# A nanobody against cytochrome c553, change by change

Our target was bacterial cytochrome c553: MKRNHLIPYAAALLIGALHAPLHAETLAERAAPCLACHGENGQSETPEVPSLGGQPAPYLLIQLYLFREKQRTQEIMNDQTKGFTDDDLRNFSDFVAKLPPPQAAADGADAGRIERAKVLITQHRCNACHNLDLSGKENVPRIAAQREDYLVKTMREYKNNTRHGYEATMAEVLNPVTDEQIVDLAYYIARFK

The starting nanobody, numbered sequentially along its chain: EVQLVESGGGLVQTGDSLRLSCAASGSDSLIFEWAWFRQAPGKQRELVARVNIWGGTEYADFAKVRFTISRDTAKQTVYLQMSSLRPEDTAVYYCAVKVLSRTYWGQGTQVTVSS

All structures and binding effects here are computed predictions, not measurements, and may be mistaken.

## S101I

We begin in the binder's CDR3, with S101I. The serine hydrogen-bonded to target R68 and D86, and its backbone also bonded to D86. According to the structural model, this change decreased binding. The variant had no reliable placement, perhaps because isoleucine brings a greasy branch to two charged residues and cannot replace the hydroxyl's bonds.

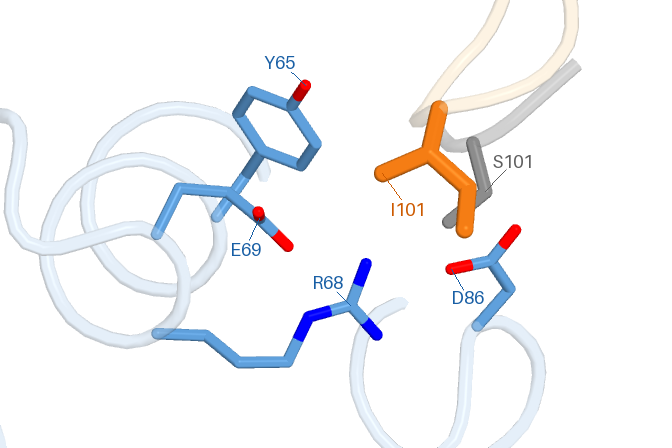
S101I beside target R68 and D86, with the old side chain gray, the new one orange and target residues blue. Here and below, any dashes link polar atoms that lie close in one sampled model; some don't hold up in repeat predictions, and the text doesn't count them.

## F32Y

In CDR1, F32Y added a hydroxyl to a ring resting against target L61, I62 and Y65. The prediction classed this variant as affinity-reducing. No trustworthy complex emerged; burying a polar group in that hydrophobic patch may have been costly.

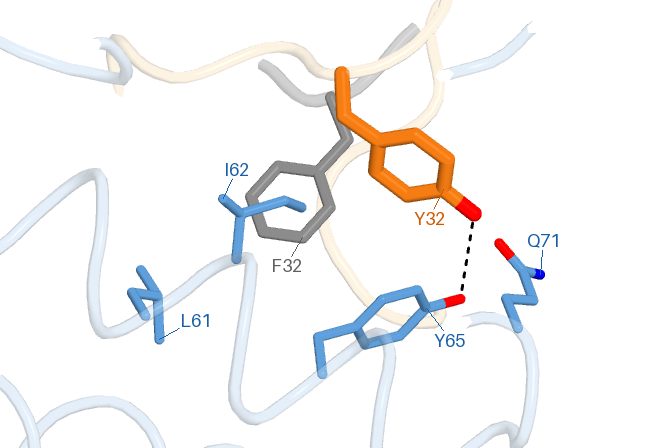
F32Y with target L61, I62, Y65 and Q71.

## S101T

S101T kept the hydroxyl that bonded to target R68 and D86, and added a methyl group. Following this change, the modelled complex was less stable. Its geometry was uncertain, but a hydroxyl alone was apparently not enough: branching may crowd this site.

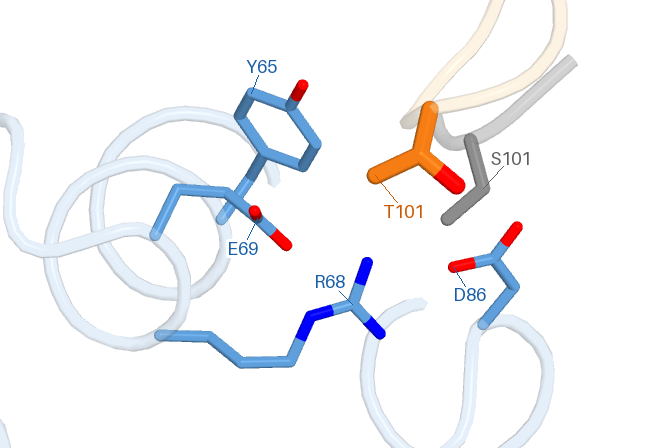
S101T with target Y65, R68, E69 and D86.

## L30Y

Now take L30Y in CDR1, where leucine lay against target P58, L61 and I62. Binding was expected to rise greatly over that of the starting design, and this became the best design so far.

The tyrosine touched target P58, I62, N139 and Y166, and hydrogen-bonded to E138 and the backbone of N139. A ring with a polar tip probably suits this border between helix and loops. The binder also shifted: its I53 exchanged target I62 and N139 for Y166, its W54 reached Q71 and H164, and its F32 left L61.

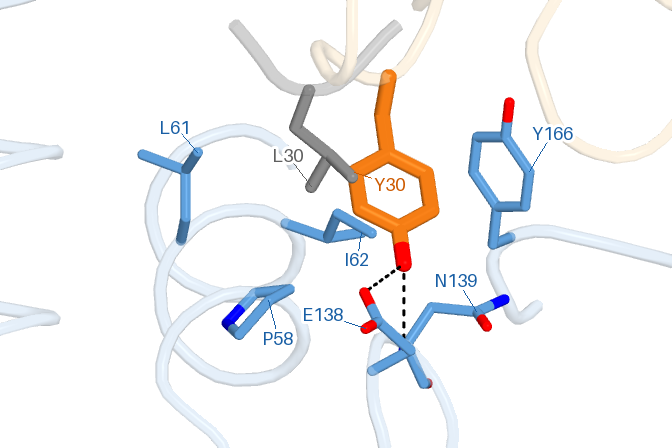
L30Y with target P58, I62, E138, N139 and Y166.

## F32L

With Y30 carried forward, F32L replaced the ring that now contacted target I62 and Y65. The model indicated a large decrease in binding. It could not place the variant confidently. Since tyrosine had also fared worse, the patch seems to prefer a side chain that is both aromatic and nonpolar.

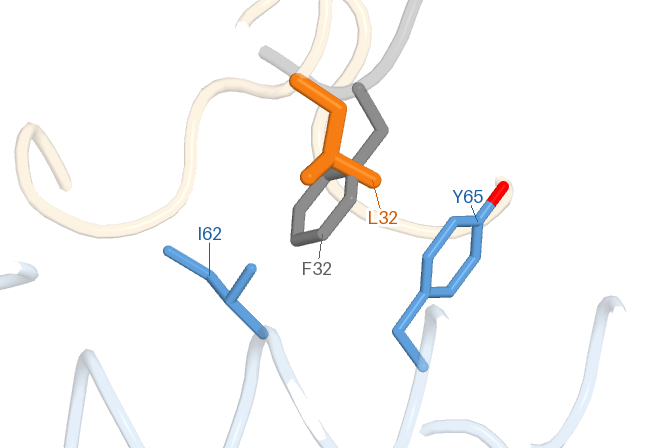
F32L with target I62 and Y65.

## Y30H

Y30H put a smaller ring in place of the binder's tyrosine, which packed from target P58 to Y166 and bonded to E138 and N139. This variant was predicted to be strongly affinity-reducing. No dependable arrangement was found; histidine may be too short and polar to span the same surface.

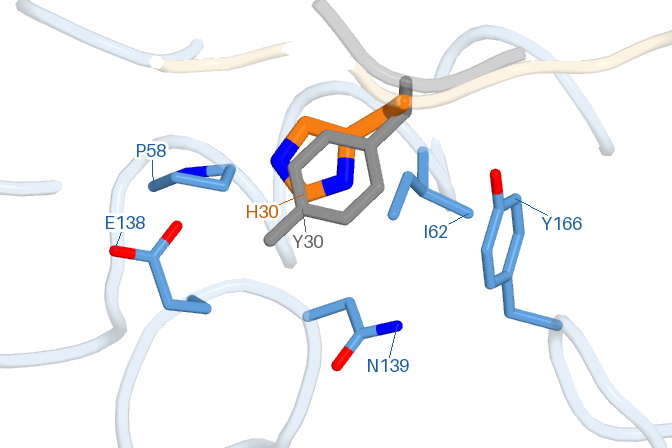
Y30H with target P58, I62, E138, N139 and Y166.

## I53V

In CDR2, I53V trimmed one carbon from a side chain touching target L66 and Y166. The computed complex was far less stable afterwards. The binder's position was unresolved. Lost hydrophobic packing is plausible, though the contacts hardly explain so large an effect.

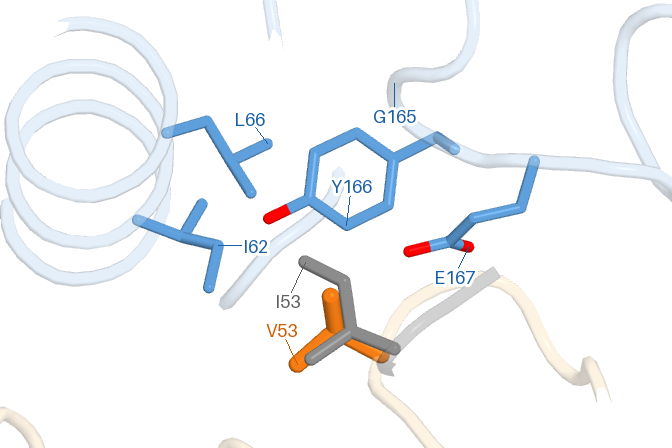
I53V with target I62, L66 and Y166.

## L100S

Back in CDR3, L100S replaced a leucine nestled against target L61, Y65, D86 and R90. We would expect binding to fall far below that of the best design so far. The model settled on no convincing complex, presumably because serine offers too little nonpolar surface to fill that space.

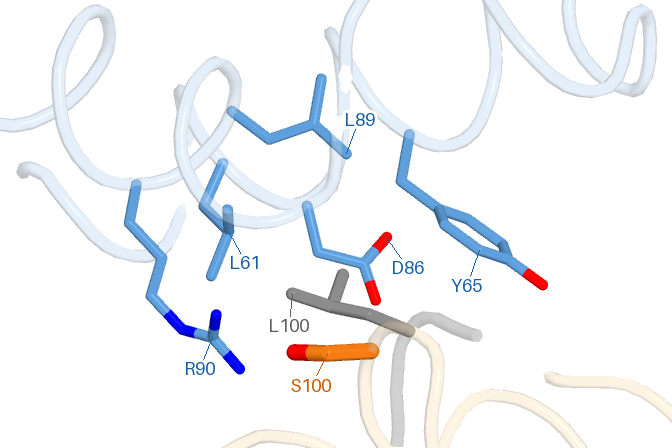
L100S with target L61, Y65, D86 and R90.

## Y30F

Y30F removed only the hydroxyl from the binder's tyrosine, the residue bonded to target E138 and N139. In the structural model, binding decreased. Phenylalanine still touched target P58, I62, N139 and Y166, but both hydrogen bonds were gone. That comparison suggests the hydroxyl contributed something beyond the ring's packing.

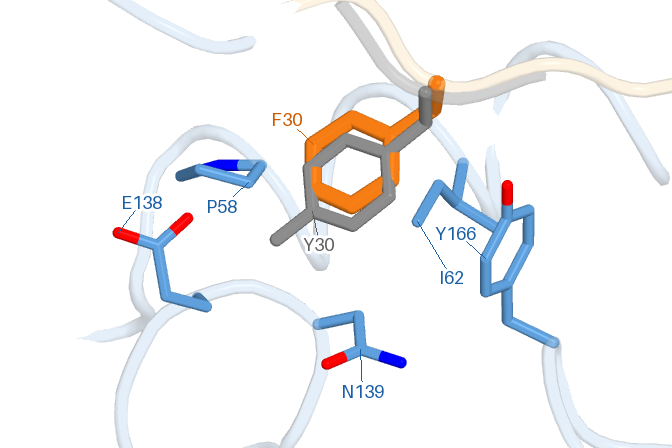
Y30F with target P58, I62, E138, N139 and Y166.

## S29E

Next door in CDR1, S29E changed a serine that had no consistent contact with the target. The prediction was affinity-enhancing, and this variant became the best design so far. The glutamate lay against target R90 and formed a salt bridge with it. Its length and negative charge likely recruited a partner that serine could not reach, outweighing the binder's loss of contact between its L100 and target L61.

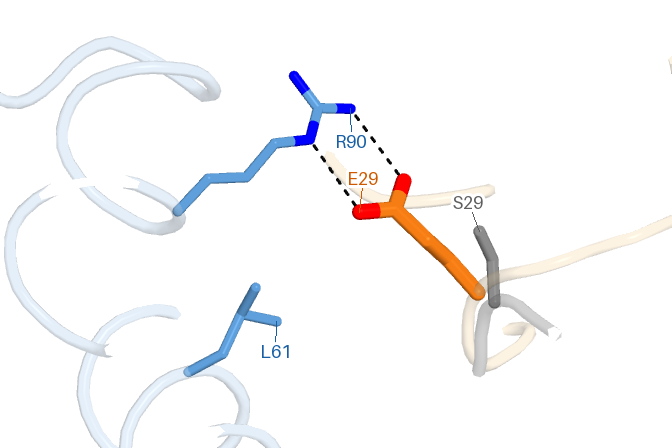
S29E with target L61 and R90.

## D28I

With Y30 and E29 in place, D28I altered another CDR1 residue with no lasting hold on the target. The modelled complex was about equally stable, and the change was not kept. Isoleucine found no steady partner either, which probably explains why such different chemistry mattered so little.

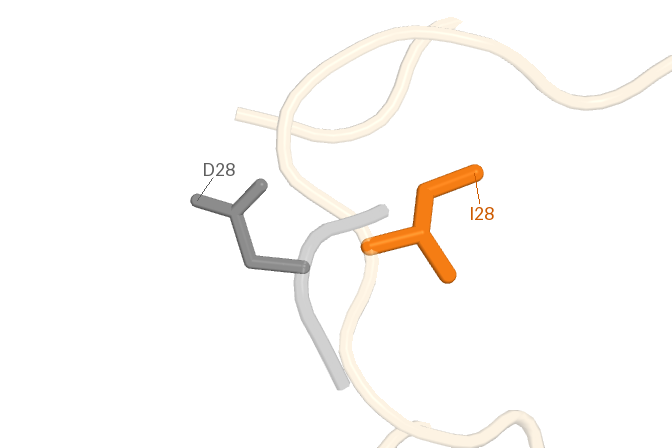
D28I, with no target residue near enough to be drawn.

## S101H

S101H introduced a ring where the binder's serine bonded to target R68 and D86. Binding was expected to drop sharply relative to the best design so far. The variant lacked a credible placement. Histidine can form hydrogen bonds, but its bulk may prevent the close approach that serine allowed.

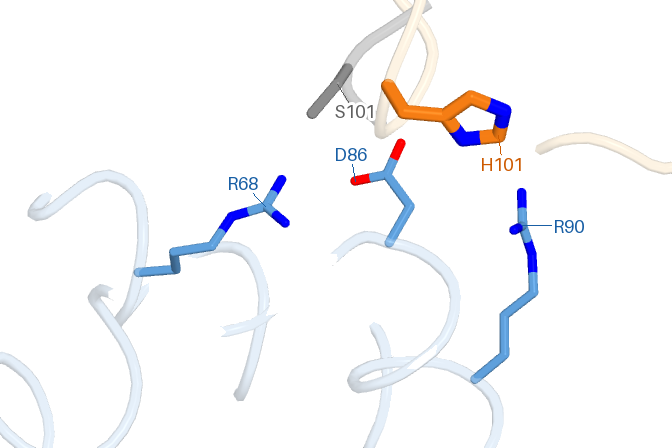
S101H with target R68, D86 and R90.

## I53A

I53A cut the CDR2 isoleucine contacting target L66 and Y166 down to a methyl group. According to the model, this weakened binding.

Alanine only grazed target N139 and Y166, and the binder moved. Its N52 and W54 gained contact with target Y166, while its Y30 lost that contact and its I31 lost a backbone hydrogen bond there. Both shorter residues thus fell short of isoleucine, plausibly through poorer packing, but the contacts do not establish why alanine cost less than valine had.

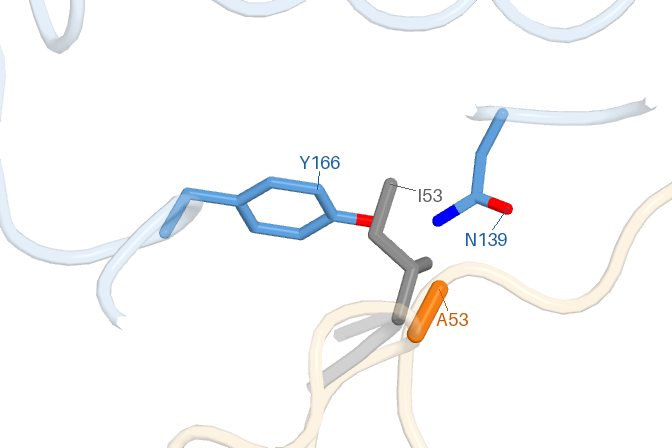
I53A with target N139 and Y166.

## L100R

L100R placed a positive charge where the binder's leucine now touched target Y65 and D86. The computed verdict was strongly affinity-reducing. There was no reliable structure to inspect. Although arginine could in principle pair with target D86, target R90 was also nearby, and, as with serine, a polar residue seemed a poor substitute for leucine's packing.

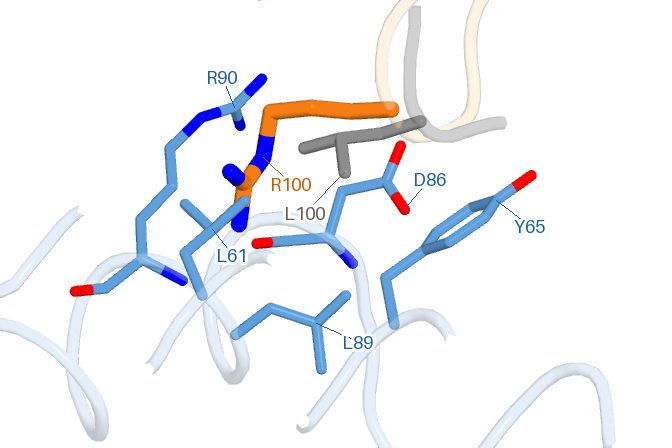
L100R with target L61, Y65, D86 and R90.

## S101E

S101E offered a negative charge in place of the binder's hydroxyl at target R68 and D86. With this change, the complex was predicted to be less stable.

The glutamate made a salt bridge with target R68, touched D86 and kept the backbone bond to it. However, it lost serine's side-chain bond to D86 and sat close to negatively charged target E69. A salt bridge, it seems, need not pay off in acidic surroundings.

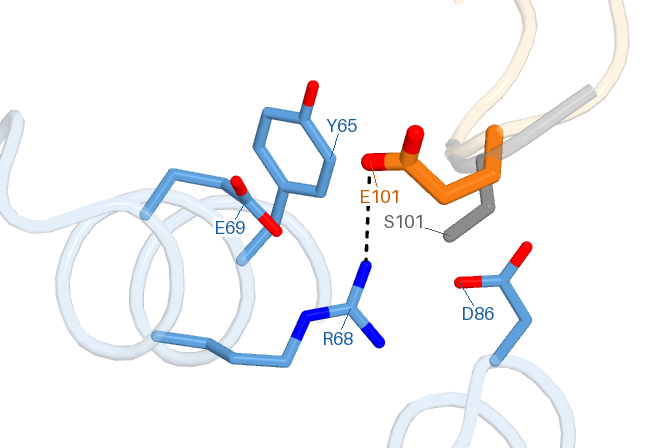
S101E with target Y65, R68, E69 and D86.

## Y30K

Y30K put a flexible, charged chain in place of the binder's ring, which in the best design so far lay against target I62, N139 and Y166. Expected binding fell steeply. The model gave no firm placement. Even with acidic target E138 nearby, lysine apparently could not stand in for tyrosine's broad surface and hydroxyl.

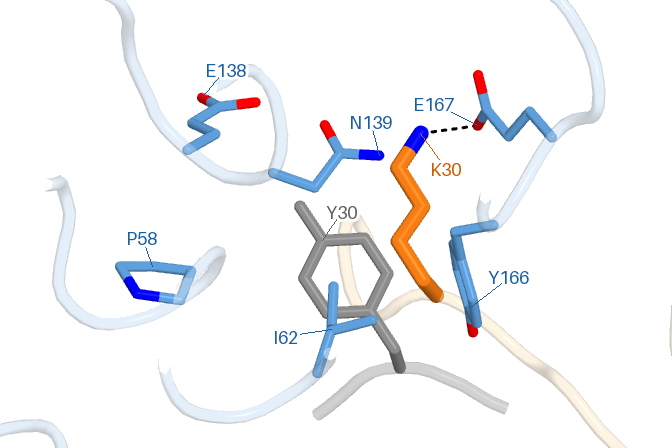
Y30K with target I62, E138, N139 and Y166.

## W54V

In CDR2, W54V shrank a tryptophan that by now touched target Q71 and H164. The structural model indicated increased binding, making this the best design so far.

Valine packed against target L66, Y166 and E167, and the binder shifted again. Its E33 came to rest on target Y65 and hydrogen-bonded to Y65 and Q71, while its Y30 gave up contact with I62, N139 and Y166. Removing bulk probably let the binder seat itself differently, so the gain may owe as much to E33 as to valine's own contacts.

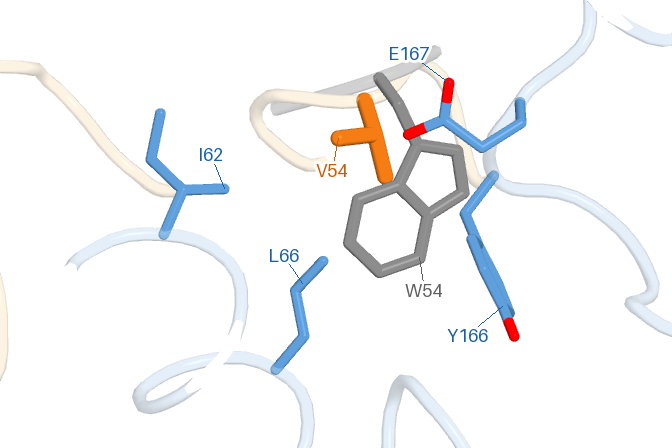
W54V with target I62, L66, Y166 and E167.

## What the predictions favor

The best design overall combined L30Y, S29E and W54V, with a confidently modelled interface and far better predicted binding than the start: EVQLVESGGGLVQTGDSLRLSCAASGSDEYIFEWAWFRQAPGKQRELVARVNIVGGTEYADFAKVRFTISRDTAKQTVYLQMSSLRPEDTAVYYCAVKVLSRTYWGQGTQVTVSS

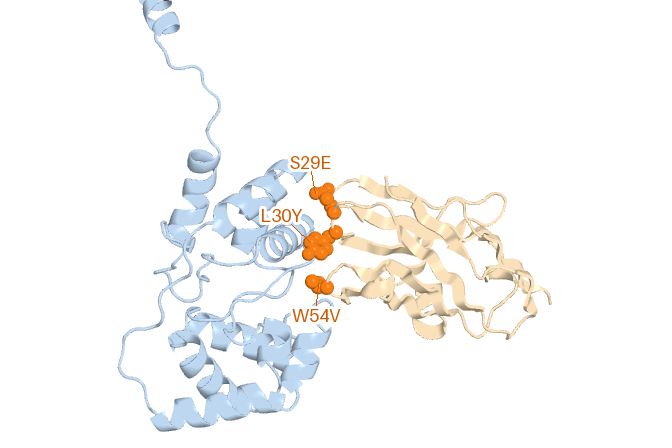
The final complex, with the target pale blue, the binder pale orange and the changed side chains as orange spheres.

So what does this target want? The predictions favor hydrophobic cover for the helix carrying its L61, I62, Y65 and L66. The binder supplied that with phenylalanine at 32, isoleucine at 53 and leucine at 100, none of which tolerated the replacements tried. At binder position 54, compact valine was preferred to tryptophan.

Around that core, they favor well-placed polar groups. Binder position 30 suited tyrosine, finally touching target P58 and bonding to E138. Position 29 suited glutamate, facing target R90, and position 101 suited small, unbranched serine, bridging target R68 and D86. Binder E33 and N52 also bonded to target Q71, though neither was varied, while position 28 appeared indifferent to its one change.

Finally, the predictions argue against shortening binder I53, putting polar side chains at 32 or 100, giving up the ring or hydroxyl at 30, and adding bulk or negative charge at 101.